Interviewer: What surface does this antibody Fv cover?

Designer: A patch of helix, strand and loop on 50S ribosomal protein L30 from the Terrabacteria group, where arginines lie beside hydrophobic side chains. The structures and the effect of each mutation are inferred by computation, not measured.

Interviewer: The target sequence is: MVVDQQIKVTLVRSVIGNTERQRASARSLGLTRVNKSVVHPDRPEIRGMIRAIQHLVRVESVAPAEGAAEAQSAPEATAAKTEGANE

The starting antibody is: VH: EVQLVESGGGVVQPGGSLRLSCVASGFTFSDYGMNWVRQAPGKGLEWVAFVTLGGVLEYYAESVRGRFTISRDDSKNTVFLQMDSLRPEDTAIYYCAKQPPSGFDEDEDDGGLHWGQGTLVTVSS VL: QSALTQPASVSGSPGQSITISCTGTTSDIGDLDDVSWYQQHPGKAPKAIIFDVSKRPSGISNRFSGSKFGNTASLTISGLQAEDEADYYCAAEALTGATLFGGGTKVTVL

Folding the sequences together gives this model.
């Protein structure tokens, strides 16, 4: 059990026209297409990436869950997902 | 026109509490993150706190973590700063500041923080 | 001690150009792609003059320009005028999402 709290992040606006830091933050969070959602552990580096793109995302607190924590425990998880999911 | 009006400042003794408010107008408040930034007399700017859209995530300077709480009420276009366990070093003018989007889109909003007029908090024994 | 280091003061004569530096001094500062600059006259709230390194908000004179190289951002004021006498602060977000301000630079017009 690595983290007690999870954050669901949904990309709601395109990254086009944003800075390279902002595009890299979205990519590192696994947000490869508009309307895609990814669950992440609540860690300082995740919070920093979310703030950098807070105008592009919707954020929701997620109750801790065993399966979700396992799926999102890798620090570099979901970065650079280029074949984004349909909504 | 973007307007931010802070209120709730005053004189309080060490260990006391104070709640600041910042009422926003001239933009869709729920679309923007909001900051508190303070400036002690004769000193520089110090970031205090930030709250995301929807109020889900809160960020704090280490100097205030555990003592201050930022929150927002989008139905009232208001951001708050609850300040507890106040210390003399918290004496400052407190500004609220709108966090504009950055990057390509600048059709209605300029980048950089848009600041209110500030409200003075004095913590003295 | 500040994560963003600025000179305490810079001065120049009317019509000259001056440059204010802003240097990241800790590993928790990124590459300064988001650096912004604020002007503050005495008794007034700060006002944004540069954002995203080099962009100017509406109404800001083109005498103000910004740049960066490595971990140092720079604000240049060309054609210095008496009303440019103020305090200037750089700001950037730390990798944790905290906002960092430089210590401020007092500009004096001689």
């Amino acid at each position: 059990m690595v983290v007690d709290q999870q954050i669901k992040v949904t990309l709601v606006r395109s990254v086009i026209g944003n800075t390279e830091r902002q595009r890299a933050s979205a990519r590192s969070l696994g947000l490869t297409r508009v309307n895609k959602s990814v669950v992440h552990p609540d860690r300082p580096e995740i919070r920093g990436m979310i703030r950098a793109i807070q105008h592009l995302v919707r954020v929701e607190s997620v109750a801790p869950a065993e399966g979700a924590a396992e799926a999102q425990s890798a620090p570099e998880a979901t970065a650079a997902k280029t074949e984004g999911a349909n909504e | 026109e973007v307007q931010l009006v802070e209120s709730g400042g005053g004189v309080v003794q060490p260990g006391g509490s104070l709640r600041l408010s910042c009422v926003a107008s001239g933009f869709t408040f729920s679309d923007y993150g909001m900051n508190w930034v303070r400036q002690a007399p004769g000193k520089g700017l110090e970031w205090v706190a930030f709250v995301t859209l929807g109020g889900v995530l809160e960020y704090y300077a280490e100097s205030v973590r555990g003592r201050f709480t930022i929150s927002r009420d989008d139905s009232k276009n208001t951001v708050f700063l609850q300040m507890d366990s106040l210390r003399p070093e918290d004496t400052a003018i407190y500004y609220c500041a709108k966090q504009p989007p950055s990057g390509f889109d600048e059709d209605e909003d300029d980048g950089g923080l848009h600041w209110g007029q500030g409200t003075l908090v004095t913590v003295s024994s | 001690q500040s994560a963003l280091t600025q000179p305490a003061s810079v001065s120049g004569s009317p019509g000259q150009s001056i440059t204010i530096s802003c240097t990241g001094t800790t590993s928790d500062i990124g590459d300064l792609d988001d650096v912004s600059w604020y002007q503050q006259h005495p008794g007034k709230a700060p006002k944004a003059i540069i954002f995203d390194v080099s962009k100017r908000p509406s109404g800001i004179s083109n005498r103000f320009s910004g740049s960066k190289f490595g971990n140092t951002a720079s604000l240049t004021i060309s054609g210095l005028q008496a009303e440019d006498e103020a305090d200037y602060y750089c700001a950037a977000e730390a990798l944790t999402g905290a906002t960092l301000f430089g210590g401020g630079t007092k500009v004096t017009v001689l």

Antibody residues carry H: or L: for heavy or light chain, target residues have no prefix, and numbering is sequential along each chain. True or false: H:Val56Trp, in CDR-H2, weakens binding.

Designer: False; predicted binding barely shifts. Valine rests against Val59 and Glu60, tryptophan against Arg58 and Val59. Elsewhere, a contact with Pro44 appears, while CDR-H3 contacts with His55 and Gln22 go. The parent sequence, our best so far, keeps valine.

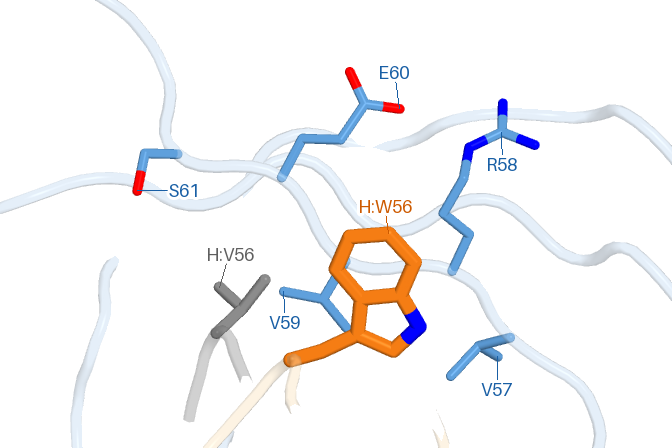
H:Val56Trp beside Arg58, Val59 and Glu60, with the old side chain gray, the new one orange and target residues blue. In every panel, a dashed line is a polar contact in that particular model; a bond that most other predictions lack is treated as absent in the text.

Interviewer: Rate H:Ser102Gly, in CDR-H3, as a modification to binding.

Designer: Most likely neutral, by prediction. Serine's hydrogen bond to Gln22 disappears, as does H:Pro101's packing against His55, which the glycine only grazes. That bond seems dispensable, but serine stays.

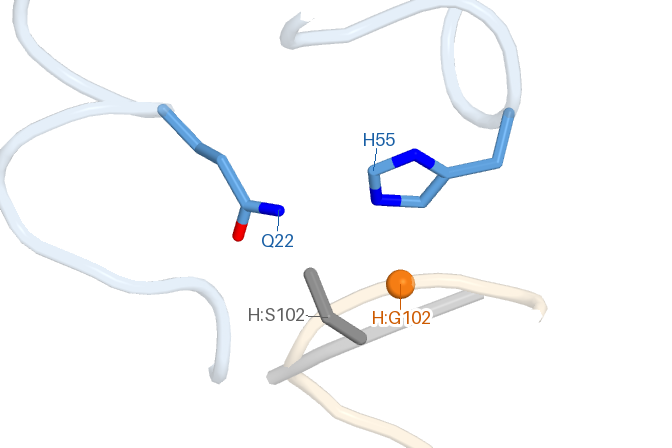
H:Ser102Gly with Gln22 and His55.

Interviewer: What is the expected affinity change for the H:Leu57Ala mutant?

Designer: A large decrease. This CDR-H2 leucine nestles among Ile7, Arg47, Ile50 and Val59, and with alanine no reliable binding arrangement emerges. A methyl group is probably too small for that mostly hydrophobic patch.

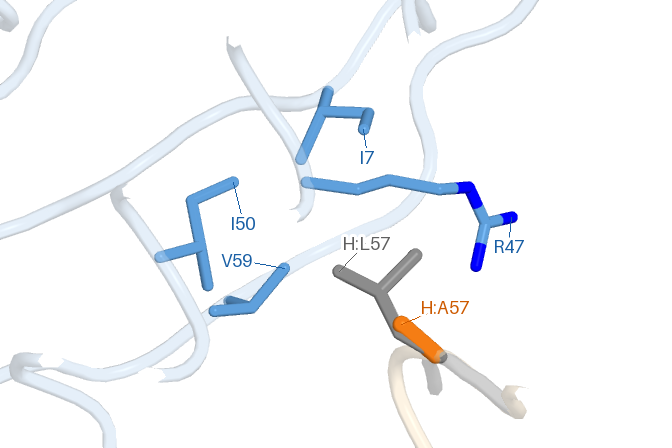
H:Leu57Ala laid onto the parent's pose, with Ile7, Arg47, Ile50 and Val59.

Interviewer: What happens to affinity when L:Gly97Ser is introduced into CDR-L3?

Designer: Predicted affinity falls sharply. Glycine makes a backbone hydrogen bond to Arg51, and the mutant cannot be placed with confidence. Even a small side chain may crowd the site or bend the loop.

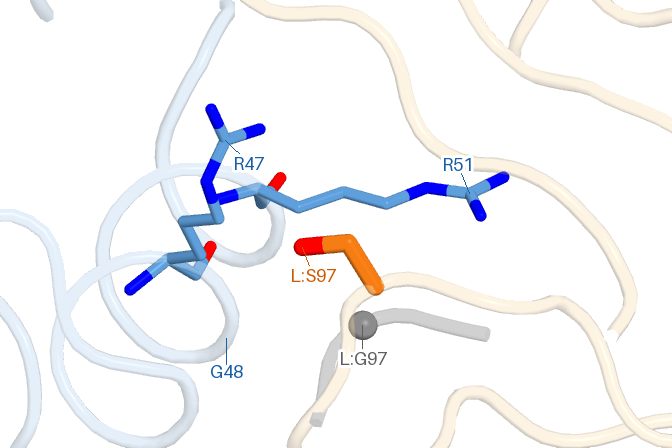
L:Gly97Ser laid onto the parent's pose, with Arg47, Gly48 and Arg51.

Interviewer: Consider H:Leu53Thr, in CDR-H2. Does it raise, lower or preserve binding?

Designer: It lowers predicted binding. Leucine lies against Gln54, which the shorter, more polar threonine may cover less well, though the mutant's placement is too uncertain to tell.

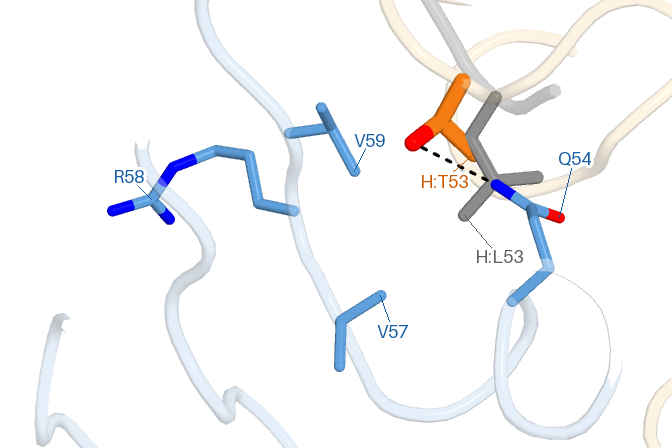
H:Leu53Thr with Gln54, Val57, Arg58 and Val59.

Interviewer: True or false: H:Pro101Leu, in CDR-H3, makes a weaker binder.

Designer: True, it is predicted to be weaker. Proline sits against His55, while leucine yields no dependable pose. Perhaps its branched side chain fits poorly there.

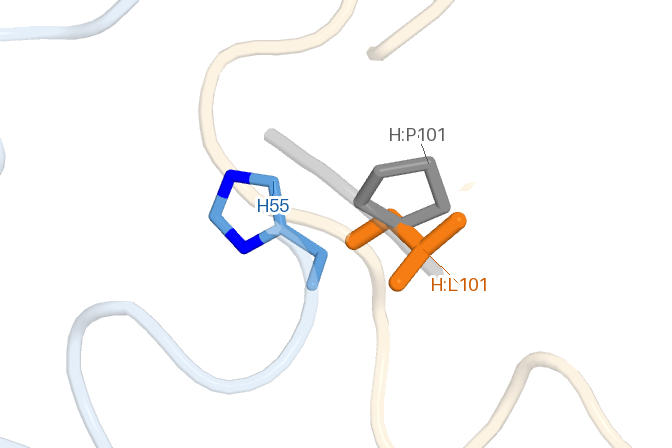
H:Pro101Leu beside His55.

Interviewer: How would you rate H:Gly103Glu, in the same loop?

Designer: Very harmful, the prediction suggests. Glycine skims Gly17, Asn18, Thr19 and Gln22, and the mutant has no convincing pose. A long, charged side chain may be hard to accommodate here.

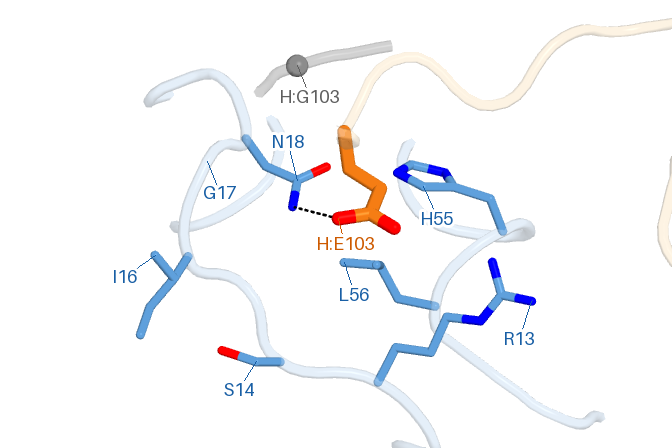
H:Gly103Glu with Arg13, Gly17, Asn18, His55 and Leu56.

Interviewer: What affinity change is expected for H:Pro101Arg?

Designer: An increase, and this mutant becomes the parent sequence. Arginine leans on His55 just as proline does, so the contacts alone don't explain the gain. Its long, polar-tipped side chain may suit histidine better than proline or leucine does.

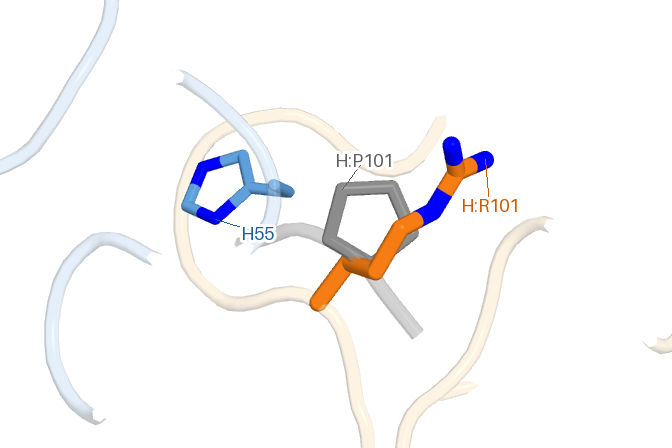
H:Pro101Arg beside His55.

Interviewer: What happens to affinity with H:Arg101Gly?

Designer: Modelled affinity falls steeply. Arginine's packing against His55 dwindles to a faint touch, suggesting that this position needs a side chain to cover the ring. Arginine stays.

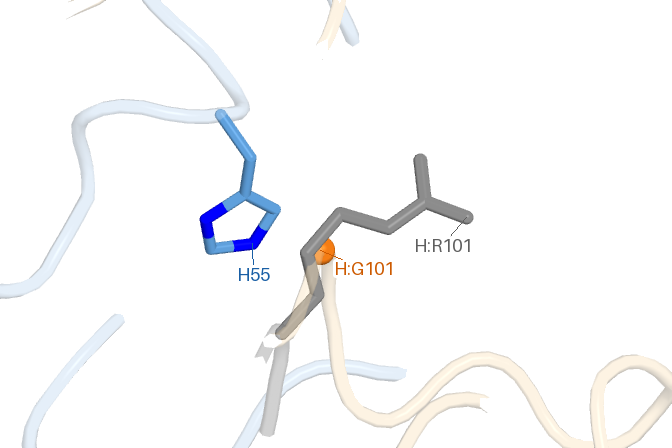
H:Arg101Gly beside His55.

Interviewer: Consider H:Gly54Asp/L:Asp31His/L:Ala94Asp. Does it raise, lower or preserve binding?

Designer: It raises predicted binding, and all three enter the parent sequence. None of the old residues holds a steady contact. Now H:Asp54, in CDR-H2, hydrogen-bonds to the Val59 backbone, and L:Asp94 brushes Arg21 while its neighbour L:Glu93 gains a salt bridge to that arginine. L:His31, in CDR-L1, makes no lasting contact. Carboxylates plausibly suit both a backbone amide and an arginine, but no single mutation can take the credit.

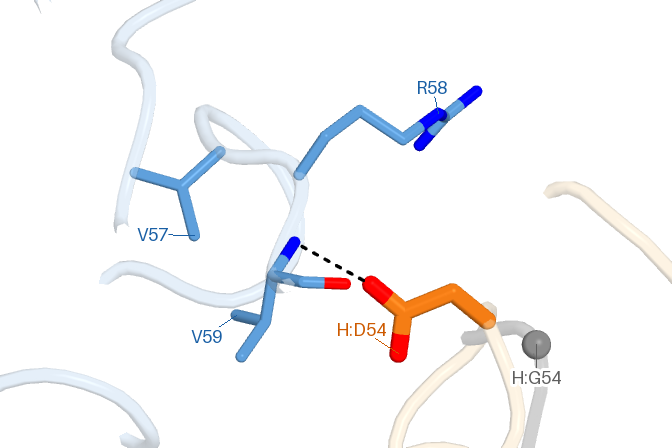
H:Gly54Asp with Val57, Arg58 and Val59, the old binder laid onto the new pose.

Interviewer: True or false: H:Gly103Pro weakens binding.

Designer: False, predicted binding strengthens, and proline joins the parent sequence. Glycine only grazes Gly17 and Asn18, whereas proline settles against Val12, His55, Leu56 and Val57 as the antibody shifts. H:Asp54, H:Val56 and H:Gln99 gain packing with Val59, Glu60 and Gln54 respectively, while H:Asn35 loses its hydrogen bond to Arg51 and H:Leu53 leaves Gln54. Unlike glutamate, the compact ring may brace the loop against this largely nonpolar patch.

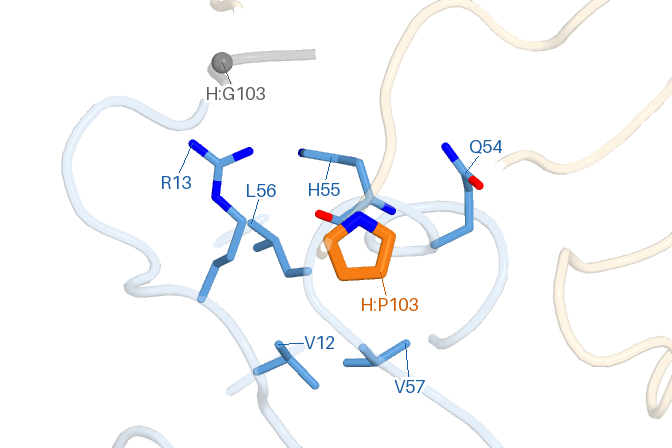
H:Gly103Pro with Val12, His55, Leu56 and Val57, the old binder laid onto the new pose.

Interviewer: Rate H:Asp54Gly/H:Arg101Pro/H:Pro103Gly.

Designer: Most likely very harmful, as modelled. This restores the starting heavy chain, and the pose shifts. H:Gly54 lets go of Val59, H:Pro101 still meets His55 but lacks the hydrogen bonds arginine now makes to Asn18 and His55, and H:Gly103 gives up proline's packing. H:Phe104 also leaves Val12 and Arg58. Polar contacts regained with Arg51, Gln22 and Arg21 apparently cannot compensate.

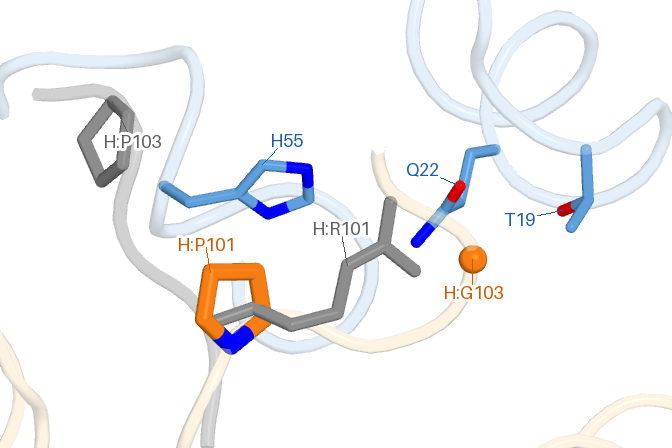
H:Arg101Pro/H:Pro103Gly with Thr19, Gln22 and His55, the old binder laid onto the new pose.

Interviewer: What is the expected affinity change for H:Pro103Gly/H:Glu106Asp/L:Leu95Ile?

Designer: A decrease. The pose shifts, and glycine trades proline's packing for a light touch on Gly17 and Asn18. H:Asp106 loses glutamate's slight contact with Arg13, and L:Ile95 skims Pro44, Glu45 and Gly48 instead of Arg21 and Gly48. CDR-H2 gains contacts with Gln54 but sheds packing with Ile7, Val59 and Glu60. Losing proline probably contributes, given its effect alone; the others' share is unknown.

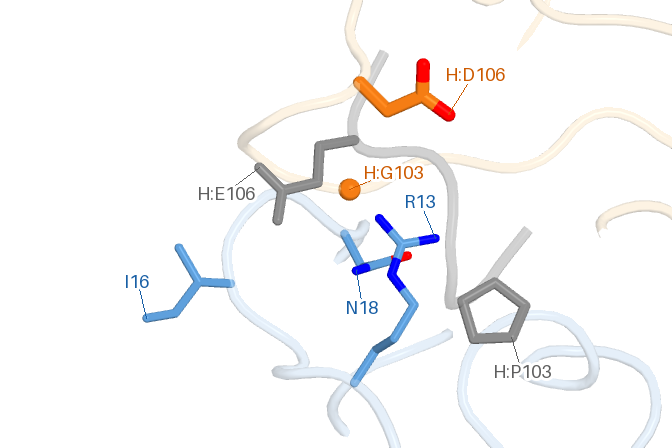
H:Pro103Gly/H:Glu106Asp with Arg13, Ile16 and Asn18, the old binder laid onto the new pose.

Interviewer: What happens to affinity when H:Pro103Leu is introduced?

Designer: Computed affinity falls a long way. Leucine finds no steady contact in place of proline's, and H:Phe50 and H:Gln99 come away from Gln54, although contacts with Arg51 and Pro44 appear elsewhere. Hydrophobicity alone seems insufficient; proline's shape and constrained backbone probably matter.

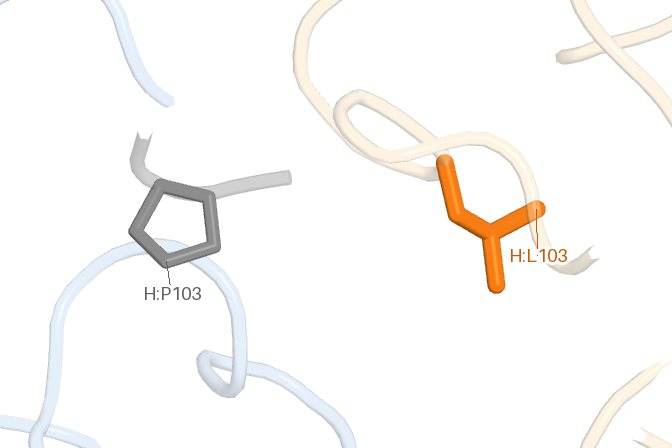
H:Pro103Leu, the old binder laid onto the new pose, with no target residue close enough to draw.

Interviewer: Consider H:Asp54Tyr/H:Tyr59Leu/H:Phe104Ile. Does it raise, lower or preserve binding?

Designer: It greatly lowers predicted binding and leaves no trustworthy pose. In the parent sequence, H:Asp54 bonds to the Val59 backbone, H:Tyr59 lies along Arg47 and Arg51 and hydrogen-bonds to their backbones, and H:Phe104 covers Val12 and Arg58. Losing the carboxylate or either aromatic side chain could be costly, but their effects cannot be separated.

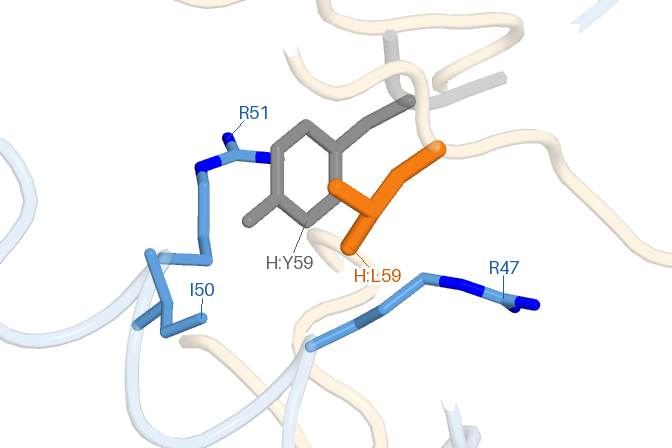
H:Tyr59Leu with Arg47, Ile50 and Arg51.

Interviewer: Which design comes out best overall?

Designer: The one carrying H:Gly54Asp/H:Pro101Arg/H:Gly103Pro/L:Asp31His/L:Ala94Asp. It is predicted to bind far better than the start, with a confidently modelled interface.

Its sequence is: VH: EVQLVESGGGVVQPGGSLRLSCVASGFTFSDYGMNWVRQAPGKGLEWVAFVTLDGVLEYYAESVRGRFTISRDDSKNTVFLQMDSLRPEDTAIYYCAKQPRSPFDEDEDDGGLHWGQGTLVTVSS VL: QSALTQPASVSGSPGQSITISCTGTTSDIGHLDDVSWYQQHPGKAPKAIIFDVSKRPSGISNRFSGSKFGNTASLTISGLQAEDEADYYCAAEDLTGATLFGGGTKVTVL

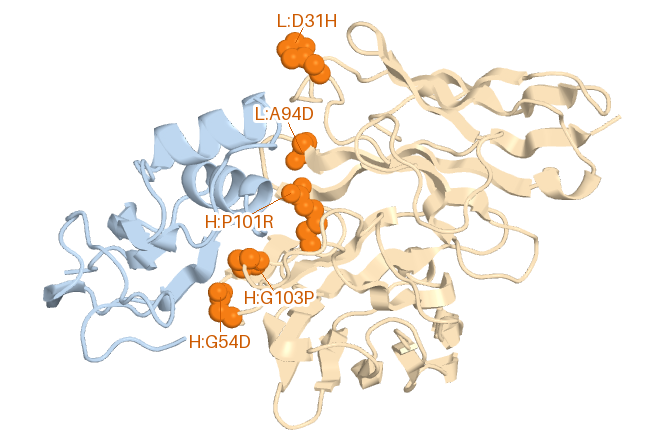
The whole final complex, target pale blue and binder pale orange, with side chains that differ from the start as orange spheres.

Interviewer: What does this target want from a binder?

Designer: In CDR-H3, the predictions favor arginine at H:101 against His55 and proline at H:103 against Val12 and His55 through Val57. In CDR-H2, they favor leucine's hydrophobic bulk at H:57, beside Ile7 and Ile50. The best design also uses H:Asp54 and H:Tyr59 to hydrogen-bond to the target's backbone and H:Phe104 for aromatic packing, though these are tested only in combination. Acidic side chains meet the target's arginines, H:Glu108 at Arg13 and L:Glu93 at Arg51, where L:Gly97 adds a backbone hydrogen bond.

The predictions tolerate tryptophan at H:56 and glycine at H:102. They disfavor shrinking H:Leu53 or H:Leu57, serine at L:97, leucine or glycine at H:101, and glutamate or leucine at H:103.